The target was PurS, a subunit of phosphoribosylformylglycinamidine synthase from Halobacteria, with this sequence: MAAYTASVTVRLKPGVLDPEAETTKRALERLDFELEGLRSADRFEIDMEAMSADAAADRADAMATRLLANPTIHDYTVEVDPAETKPTQAEPTSADPASVDPTDADPASEVPEEETPR

The starting nanobody, numbered sequentially along its chain, was: QVQLQESGGGLVQPGGSLRLSCAASGDTISNASFGWYRQSPGKQRELVATISRSGTPVHVYSVKGRFTISRENAKNAWYLQMNSLKPEDTGVYYCHANWGDRDESWGQGTQVTVSS

Predicted structure:
């Protein structure tokens, strides 16, 4: 068993309407940015233990097909990397800030709400 | 017991192409996850590409756009198409498949040498 991080990126298929992206594009245009198009995606970073990189990627693919993506409207991609583990002498992950809530929630970054009080 | 056998390695010039094959015997490939790995002298074996049971591929950054992993259930085999080869792609390429928890297999390796 080794530690891996798999990333699943989910996006709408070409031609599927994305009203939130269109709203965002129009808001940027009202701010005088010129752009030809705007698309968004959801990225899930999944920490797991697996027997091999191919097993980790396969498990992440299963999560995508079973829950994270809808095959009718989405495309998705999977990436896998070995987790950079540098054990600091048998601590159960509490010795490093990696178990701190902000680092544990990388994909769910704390975005300020739409209101930006400038 | 599943056996994996690589083929298709060899000597090729920079910019050339090779196609590696990994044939399975003893079980069907439809139930396995799969990866190509490579090992350069003095280095650890590293991932090159994977393909899931459902056919979803993953390629590491250093080979993305140049290598393509695929599977062909009718031939019970996986492939790695290697284009635009560079000297740093030199190494022994191993196939690995996993049918579940402890049901895994490695091939014996095939040498790929990219040199002028």
């Amino acid at each position: 068993m080794a530690a891996y991080t798999a990333s699943v990126t989910v996006r709408l298929k070409p031609g599927v309407l994305d009203p939130e992206a269109e709203t965002t594009k129009r808001a940027l245009e009202r701010l005088d940015f010129e752009l030809e198009g705007l698309r968004s995606a959801d990225r899930f970073e999944i920490d797991m233990e697996a027997m091999s990189a191919d097993a980790a990627a396969d498990r992440a693919d299963a999560m995508a097909t079973r829950l994270l993506a809808n095959p009718t409207i989405h495309d998705y991609t999977v990436e896998v990397d070995p987790a950079e583990t540098k054990p600091t002498q048998a601590e159960p992950t509490s010795a490093d800030p990696a178990s701190v809530d902000p680092t544990d929630a990388d994909p769910a970054s704390e975005v300020p709400e739409e209101e930006t009080p400038r | 017991q599943v056996q994996l056998q690589e083929s298709g390695g060899g000597l090729v010039q920079p910019g050339g192409s090779l196609r590696l094959s990994c044939a399975a015997s003893g079980d069907t490939i439809s139930n396995a996850s799969f990866g190509w790995y490579r090992q350069s002298p003095g280095k650890q074996r590293e991932l090159v590409a994977t393909i899931s049971r459902s056919g979803t591929p993953v390629h590491v950054y250093s080979v993305k756009g140049r290598f393509t992993i695929s599977r062909e259930n009718a031939k019970n085999a996986w492939y790695l198409q290697m284009n635009s080869l560079k000297p740093e792609d030199t190494g022994v390429y191993y196939c690995h498949a996993n049918w579940g928890d402890r049901d895994e297999s490695w091939g014996q390796g095939t040498q790929v040498t990219v040199s002028s």

Every structure and binding effect here was inferred by computation, and none was observed in an experiment.

The first design made the edits I29V, S54G and N98L, one in each CDR, and it came out behind in the prediction. The binder's Ser54 had hydrogen-bonded to the target's Asp61, which glycine, having no hydroxyl, only grazed. Leu98 leaned on target Asp54 and Ala55, where Asn98 had made little contact, and position 29 stayed off the interface. Binder Ser33 also lost its hydrogen bond to target Asp54. Perhaps the lost polar contacts outweighed the new packing. The starting nanobody remained the template, meaning the best design so far, on which the next edits were made.

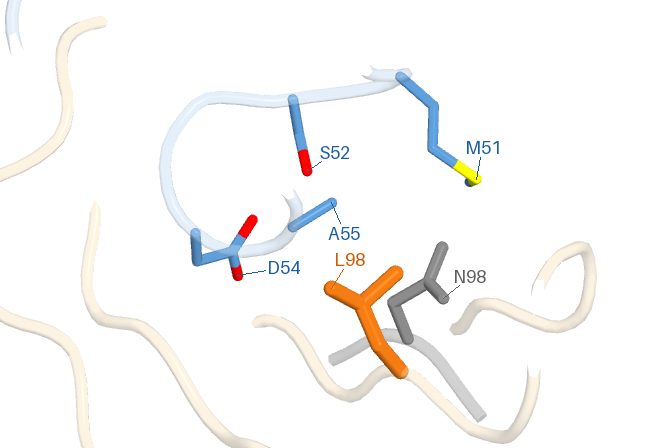
N98L is shown beside target Met51, Ser52, Asp54 and Ala55, with the old side chain gray, the new one orange and target residues blue. In every panel, a dashed line is a polar contact in that particular model; the discussion ignores those that don't recur across predictions.

Next came G35N, T56N and N98I, which together fell far behind in the prediction. The complex could not be modelled with confidence, so we had only the old contacts to reason from. In CDR1, Gly35 had sat just within reach of the target's Asp54, where an added side chain might be crowded. In CDR2, Thr56 had hydrogen-bonded to target Asp61. No single edit could be blamed.

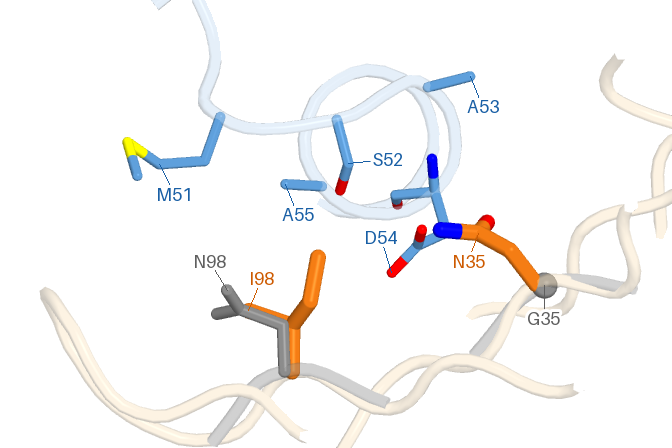
N98I and G35N are overlaid on the template's pose, near the target stretch from Met51 to Ala55.

A single CDR1 edit, S33N, came out far behind the template. Ser33 had hydrogen-bonded to the target's Asp54 while resting against its Asp58, and the variant had no dependable placement. Asparagine can donate hydrogen bonds too, so the likelier problem was its size and geometry so close to the target helix.

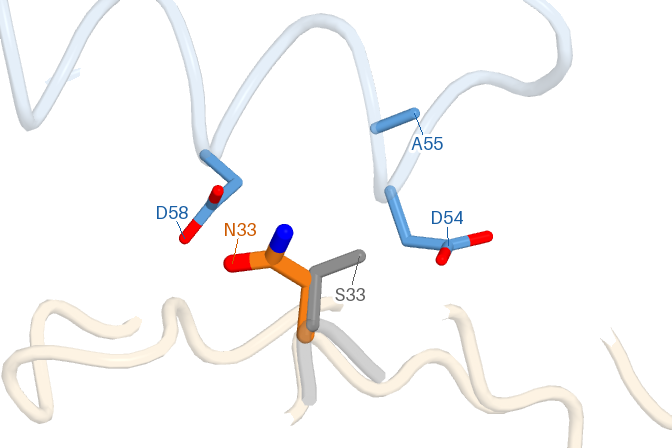
S33N is laid onto the template's pose beside target Asp54, Ala55 and Asp58.

With F34W, G35L and R53L, the prediction put the design far behind and left its position uncertain. Arg53, in CDR2, had formed a salt bridge with the target's Asp58, which leucine could not do. The binder's Phe34 and Gly35 had only brushed target Asp54, and both became bulkier. Lost charge, crowding or a disturbed fold could each have contributed.

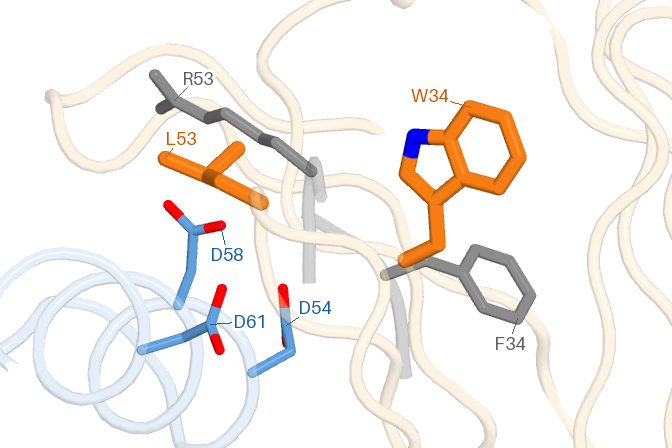
R53L and F34W are superimposed on the template's pose, with target Asp54, Asp58 and Asp61.

Then came T56L, in CDR2, and this design came out ahead in the prediction. Thr56 had touched the target's Asp61 and hydrogen-bonded to it. Leucine gave up that bond but kept the contact, and extended it to Tyr76 and Val78 on a target strand. Framework Lys64 also gained a salt bridge to target Glu79. Covering a nonpolar patch was apparently worth more than this hydrogen bond, and the Leu56 design became the template.

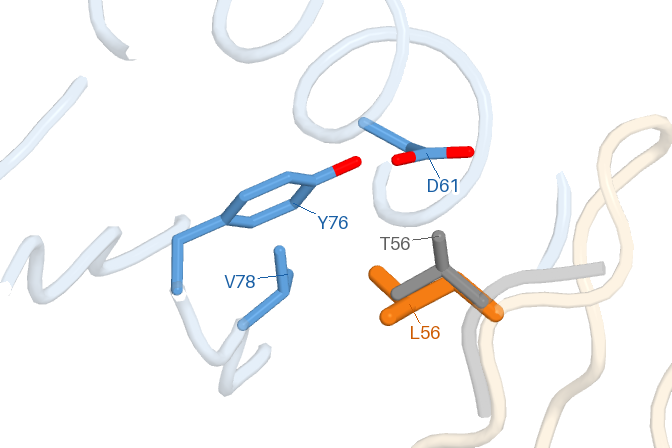
T56L is shown with target Asp61, Tyr76 and Val78.

On that template, the CDR3 edit D101L landed far behind in the prediction. Asp101 had only skimmed the target's Met51, and the leucine variant gave no trustworthy complex. The contacts did not explain so large a loss, though the charged side chain may have mattered to the loop's shape.

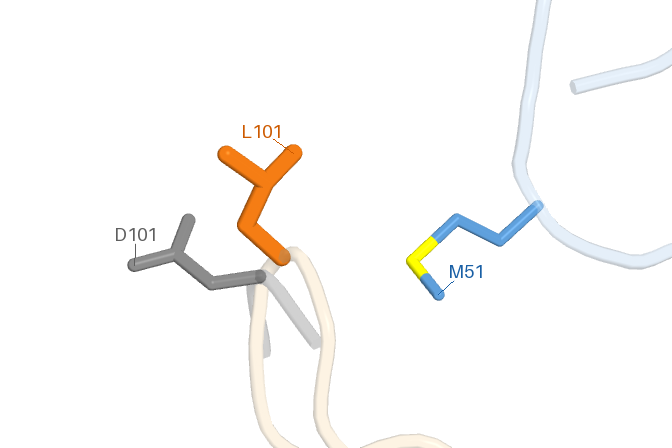
D101L is placed on the template's pose next to target Met51.

What about S52D, in CDR2? It came out far behind, with no settled way of sitting on the target. The binder's Ser52 had lain against target Asp58 and Asp61, hydrogen-bonding to the latter. The edit replaced a hydrogen-bond donor with a negative charge beside those carboxylates, so repulsion was a natural explanation.

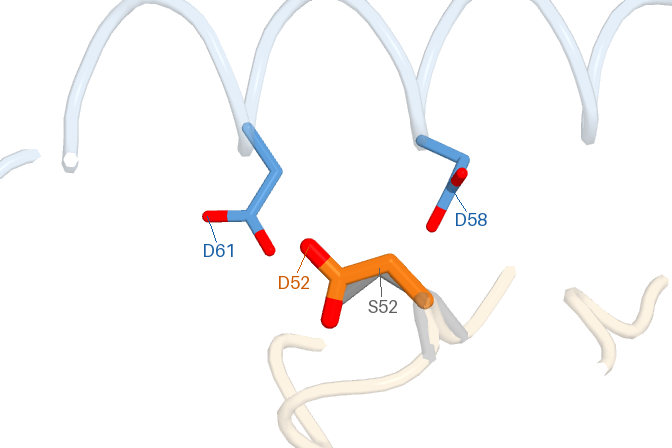
S52D is overlaid on the template's pose beside target Asp58 and Asp61.

The combination of S33I, F34L and N98H finished far behind in the prediction, and its new contacts could not be read reliably. The binder's Phe34 and Asn98 had hardly met the target, whereas its Ser33 had hydrogen-bonded to target Asp54. Given the S33N result, bulky isoleucine was the leading suspect, although this design did not isolate it.

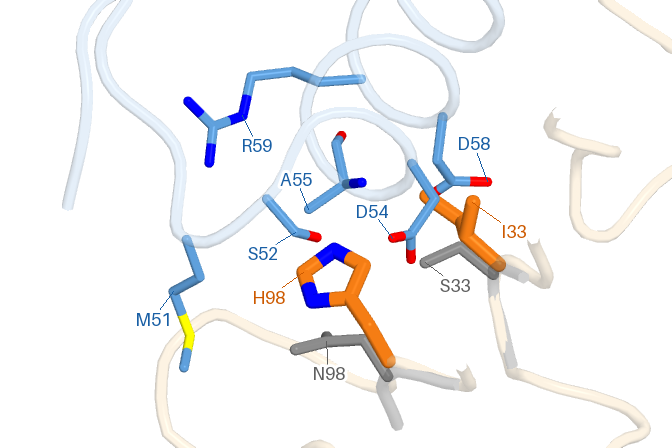
S33I and N98H are laid onto the template's pose, near target Met51, Asp54, Ala55 and Asp58.

S33R, on its own, came out far behind as well. You might have expected arginine to suit the target's Asp54 and Asp58, the acidic residues that serine had contacted. Yet no convincing arrangement emerged. As with asparagine, the side chain was probably too large for the space, even with a complementary charge.

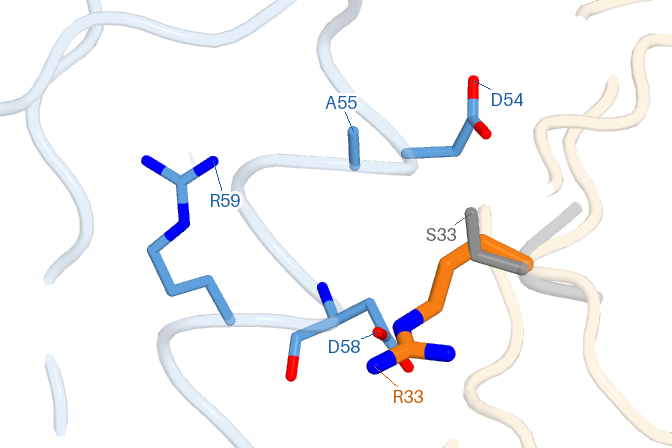
S33R is superimposed on the template's pose, with target Asp54, Ala55, Asp58 and Arg59.

Back in CDR2, S54L left the design far behind in the prediction. Ser54 had offered its hydroxyl to the target's Asp61, and with leucine the binder's placement became uncertain. The edit presumably removed that hydrogen bond and set a greasy group beside a charge. The earlier design with glycine here had also lost the bond and trailed, though it carried other edits.

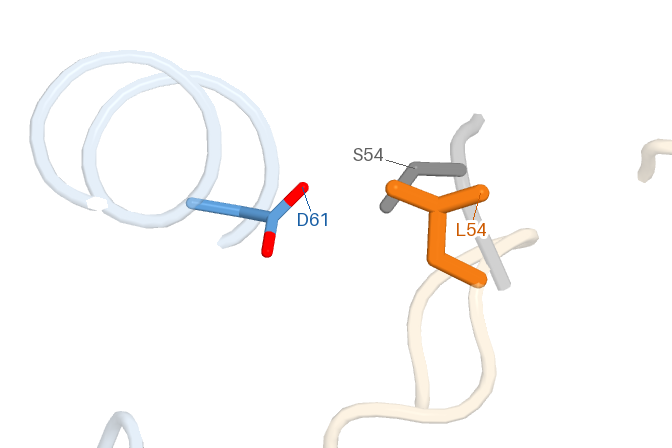
S54L is shown beside target Asp61.

Another design joined S33T and F34L in CDR1 with E104Q in CDR3, and it trailed the template by a wide margin. There was no reliable interface to inspect. Threonine kept the hydroxyl that Ser33 had offered near target Asp54, but added a methyl branch. Glutamine neutralized Glu104, which had rested on target Met51, and leucine replaced a ring that scarcely met the target. Even modest edits could be costly together, and their shares remained unknown.

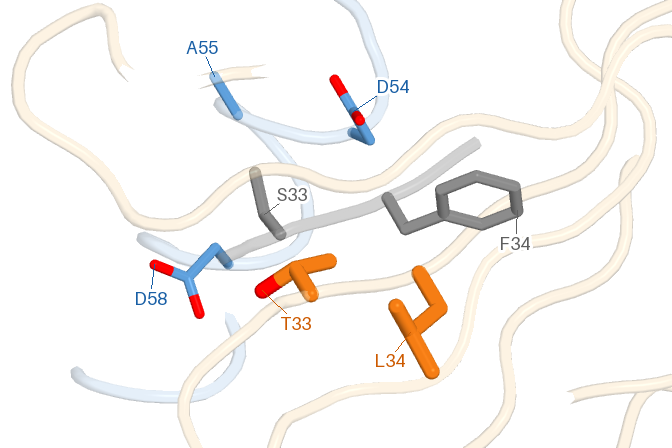
S33T and F34L are shown near target Asp54, Ala55 and Asp58.

T50R, R53Q and V58L, all in CDR2, came out far behind in the prediction, without a well-defined complex. Thr50 had fitted against the target's Asp54 and Ala57, where arginine may have lacked room. Glutamine could not reproduce Arg53's salt bridge to target Asp58, and leucine enlarged the residue that had met target Val78. Any of these could have hurt.

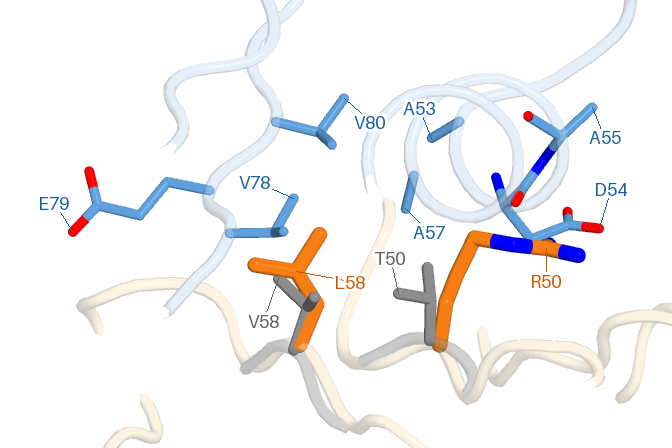
T50R and V58L are overlaid on the template's pose, with target residues including Asp54, Ala57 and Val78.

The prediction placed R53Y, alone, far behind the template. The binder's Arg53 had held target Asp58 through packing, a backbone hydrogen bond and a salt bridge, while the tyrosine variant could not be positioned with any assurance. Leucine, glutamine and tyrosine had all removed the positive charge here, and this isolated edit was the clearest suggestion that it mattered.

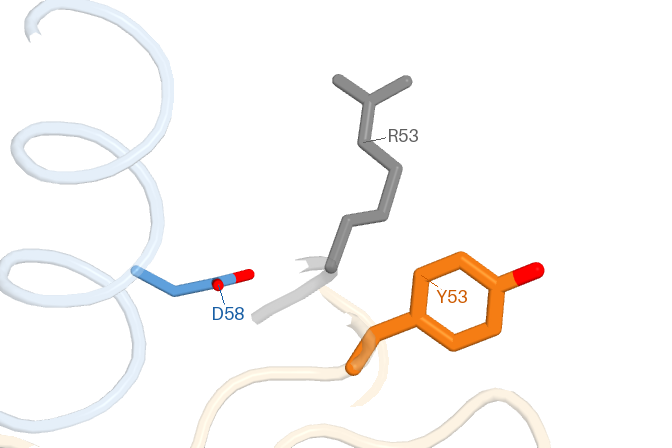
R53Y is shown next to target Asp58.

With T50A and S52T in CDR2 and N98V in CDR3, the design came out ahead in the prediction. Thr52 kept serine's hydrogen bond to target Asp61 and its packing on target Asp58 and Asp61, and it also reached target Ala57. The smaller Ala50 let go of that alanine but stayed against target Asp54, so these edits may have traded space. Val98 made only glancing contacts. Elsewhere, binder Tyr37 stopped packing against target Ala53, as did binder Leu56 against target Tyr76. The credit could not be divided, and all three edits joined Leu56 in the template.

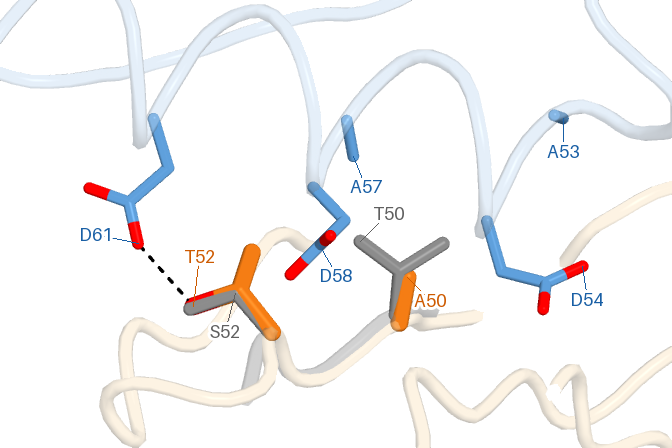
S52T and T50A are shown with target Ala53, Asp54, Ala57, Asp58 and Asp61.

L56I, H96Y and R102L put the next design far behind that template. In CDR3, His96 had hydrogen-bonded to the target's Asp54, whereas tyrosine only pressed against target Ser52 and Asp54. Framework Tyr37 also lost its bond to that aspartate's backbone. Ile56 kept leucine's contacts and added target Tyr76, Leu102 grazed target Met51 as arginine had, and binder Trp106 picked up target Gln89. The added packing seemed a poor exchange for hydrogen bonds around target Asp54.

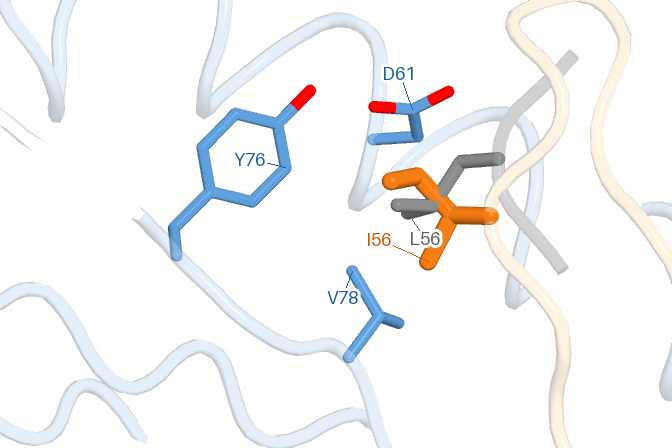
L56I is shown against target Asp61, Tyr76 and Val78.

Then S33T was combined with two reversions, T52S and L56T, and the result lay far behind in the prediction. The binder's Ser52 kept its bond to target Asp61 but lost touch with target Ala57. Thr56 hydrogen-bonded to target Asp61 and Tyr76 while leaving target Val78. Thr33 added packing against target Asp54, and the backbone of binder Gly35 bonded to that residue too. So extra hydrogen bonds did not ensure a better design. The cost may have come from lost nonpolar contact, the branch at position 33, or both.

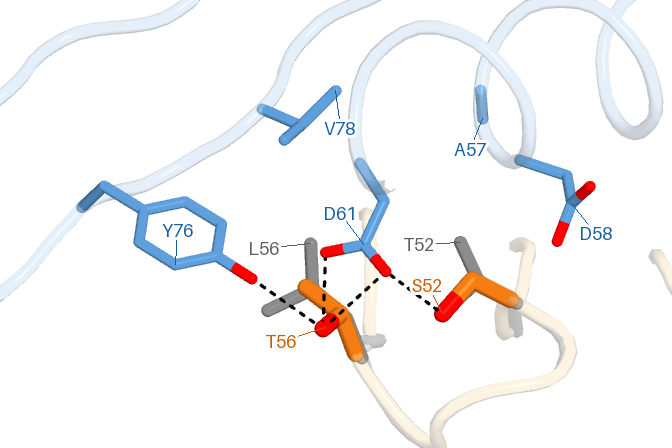
T52S and L56T are shown with target Ala57, Asp58, Asp61, Tyr76 and Val78.

S33P, F34Y and D101G came out behind in the prediction. Pro33 rested on the target's Asp58 as serine had, Tyr34 remained marginal, and the backbone of binder Gly35 gained a hydrogen bond to target Asp54. The clearest loss was in CDR3. In this template, Asp101 formed a salt bridge with target Arg59, whereas glycine merely brushed target Met51. That plausibly contributed, although proline and glycine could also have altered loop flexibility.

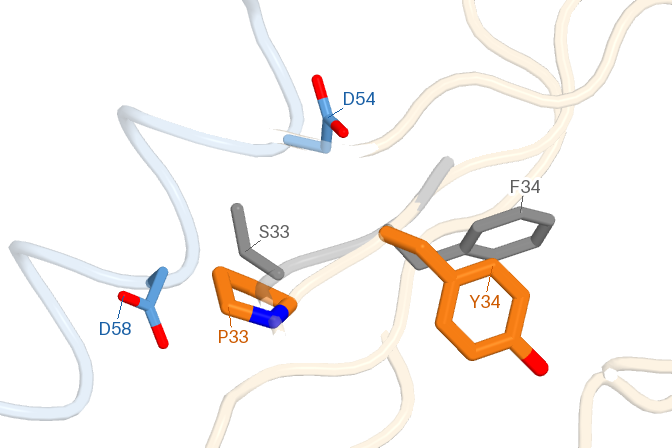
S33P and F34Y are shown near target Asp54 and Asp58, with the old binder laid onto the new pose.

I29V, F34L and E104D moved the design ahead in the prediction. The edited residues did much what their predecessors had done: Val29 had no lasting contact, Leu34 skimmed the target's Asp54, and Asp104 lay against its Met51. The gains appeared elsewhere. Binder Ser33 bonded to the backbone of target Asp54, binder Val98 settled against the same residue, and binder Leu56 recovered target Tyr76. Slightly smaller side chains may have let the loops seat better, though none was tested alone. All three were carried into the template.

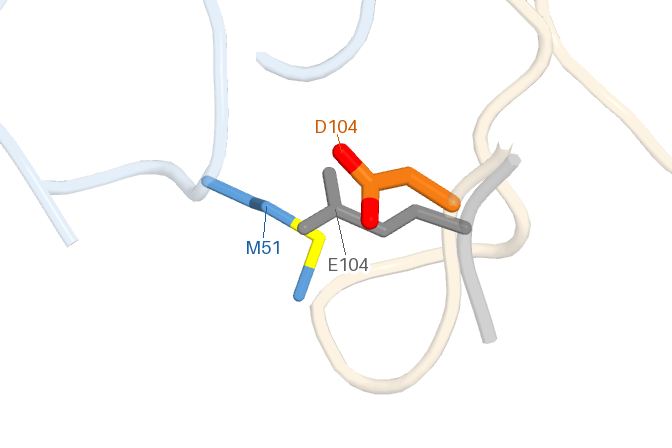
E104D is shown beside target Met51.

With L34F, V98F and D104A, the design came out behind in the prediction, and the binder shifted on the target. Val98 had nestled against target Met51, Asp54 and Ala55, but phenylalanine kept only Ala55. Ala104 lost aspartate's contact with target Met51, while position 34 stayed peripheral. Binder Ser33's bond to the target's Asp54 backbone disappeared, as did binder Asp101's salt bridge to target Arg59. A large ring and a shortened side chain in CDR3 may together have unseated the loop, and the template stayed as it was.

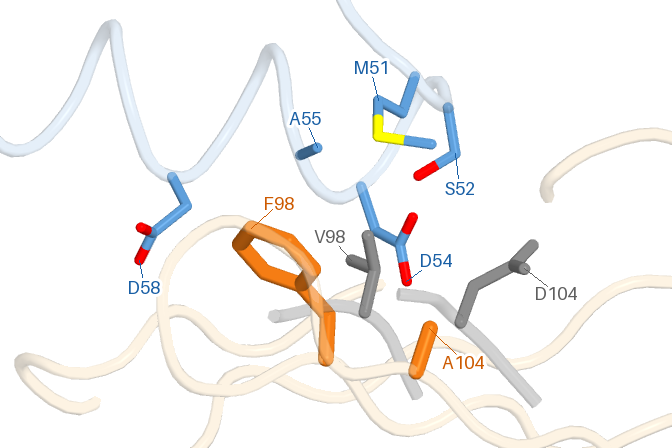
V98F and D104A are shown with target Met51, Ser52, Asp54, Ala55 and Asp58.

So the best design carried I29V, F34L, T50A, S52T, T56L, N98V and E104D. It came out far ahead of the starting nanobody in the prediction, with a confidently modelled interface, and its sequence was: QVQLQESGGGLVQPGGSLRLSCAASGDTVSNASLGWYRQSPGKQRELVAAITRSGLPVHVYSVKGRFTISRENAKNAWYLQMNSLKPEDTGVYYCHAVWGDRDDSWGQGTQVTVSS

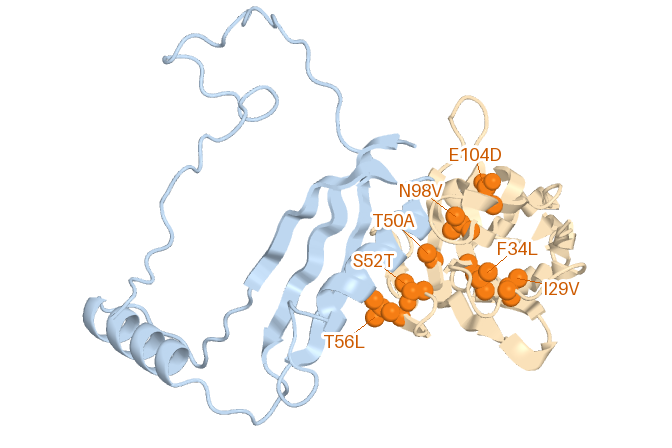
The whole final complex is shown with the target pale blue, the binder pale orange and the side chains that differ from the start as orange spheres.

What, then, did this target want? Above all, the predictions favored polar partners for its acidic helix. Target Asp54 was held by hydrogen bonds from the binder's Ser33, Tyr37 and His96, target Asp58 by the positive charge of Arg53, and target Asp61 by the small hydroxyl side chains of Thr52 and Ser54.

Around that center, they favored modest nonpolar side chains: Leu56 and Val58 over the target's Tyr76 and Val78 patch, a small residue at binder position 50, and Val98 against target Met51, Asp54 and Ala55. At the edges, binder Lys64 paired with target Glu79, binder Asp101 with target Arg59, and binder Asp104 rested on target Met51. Of the retained edits, only T56L showed its benefit alone.

The predictions argued against enlarging binder Ser33, placing an acid at position 52, removing the charge at 53, or putting leucine at 54 or 101. Less certainly, because those edits came in groups, they also disfavored bulk at binder positions 35, 50, 96 and 98. They favored keeping the close polar fit to the helix intact and adding hydrophobic contact beside it.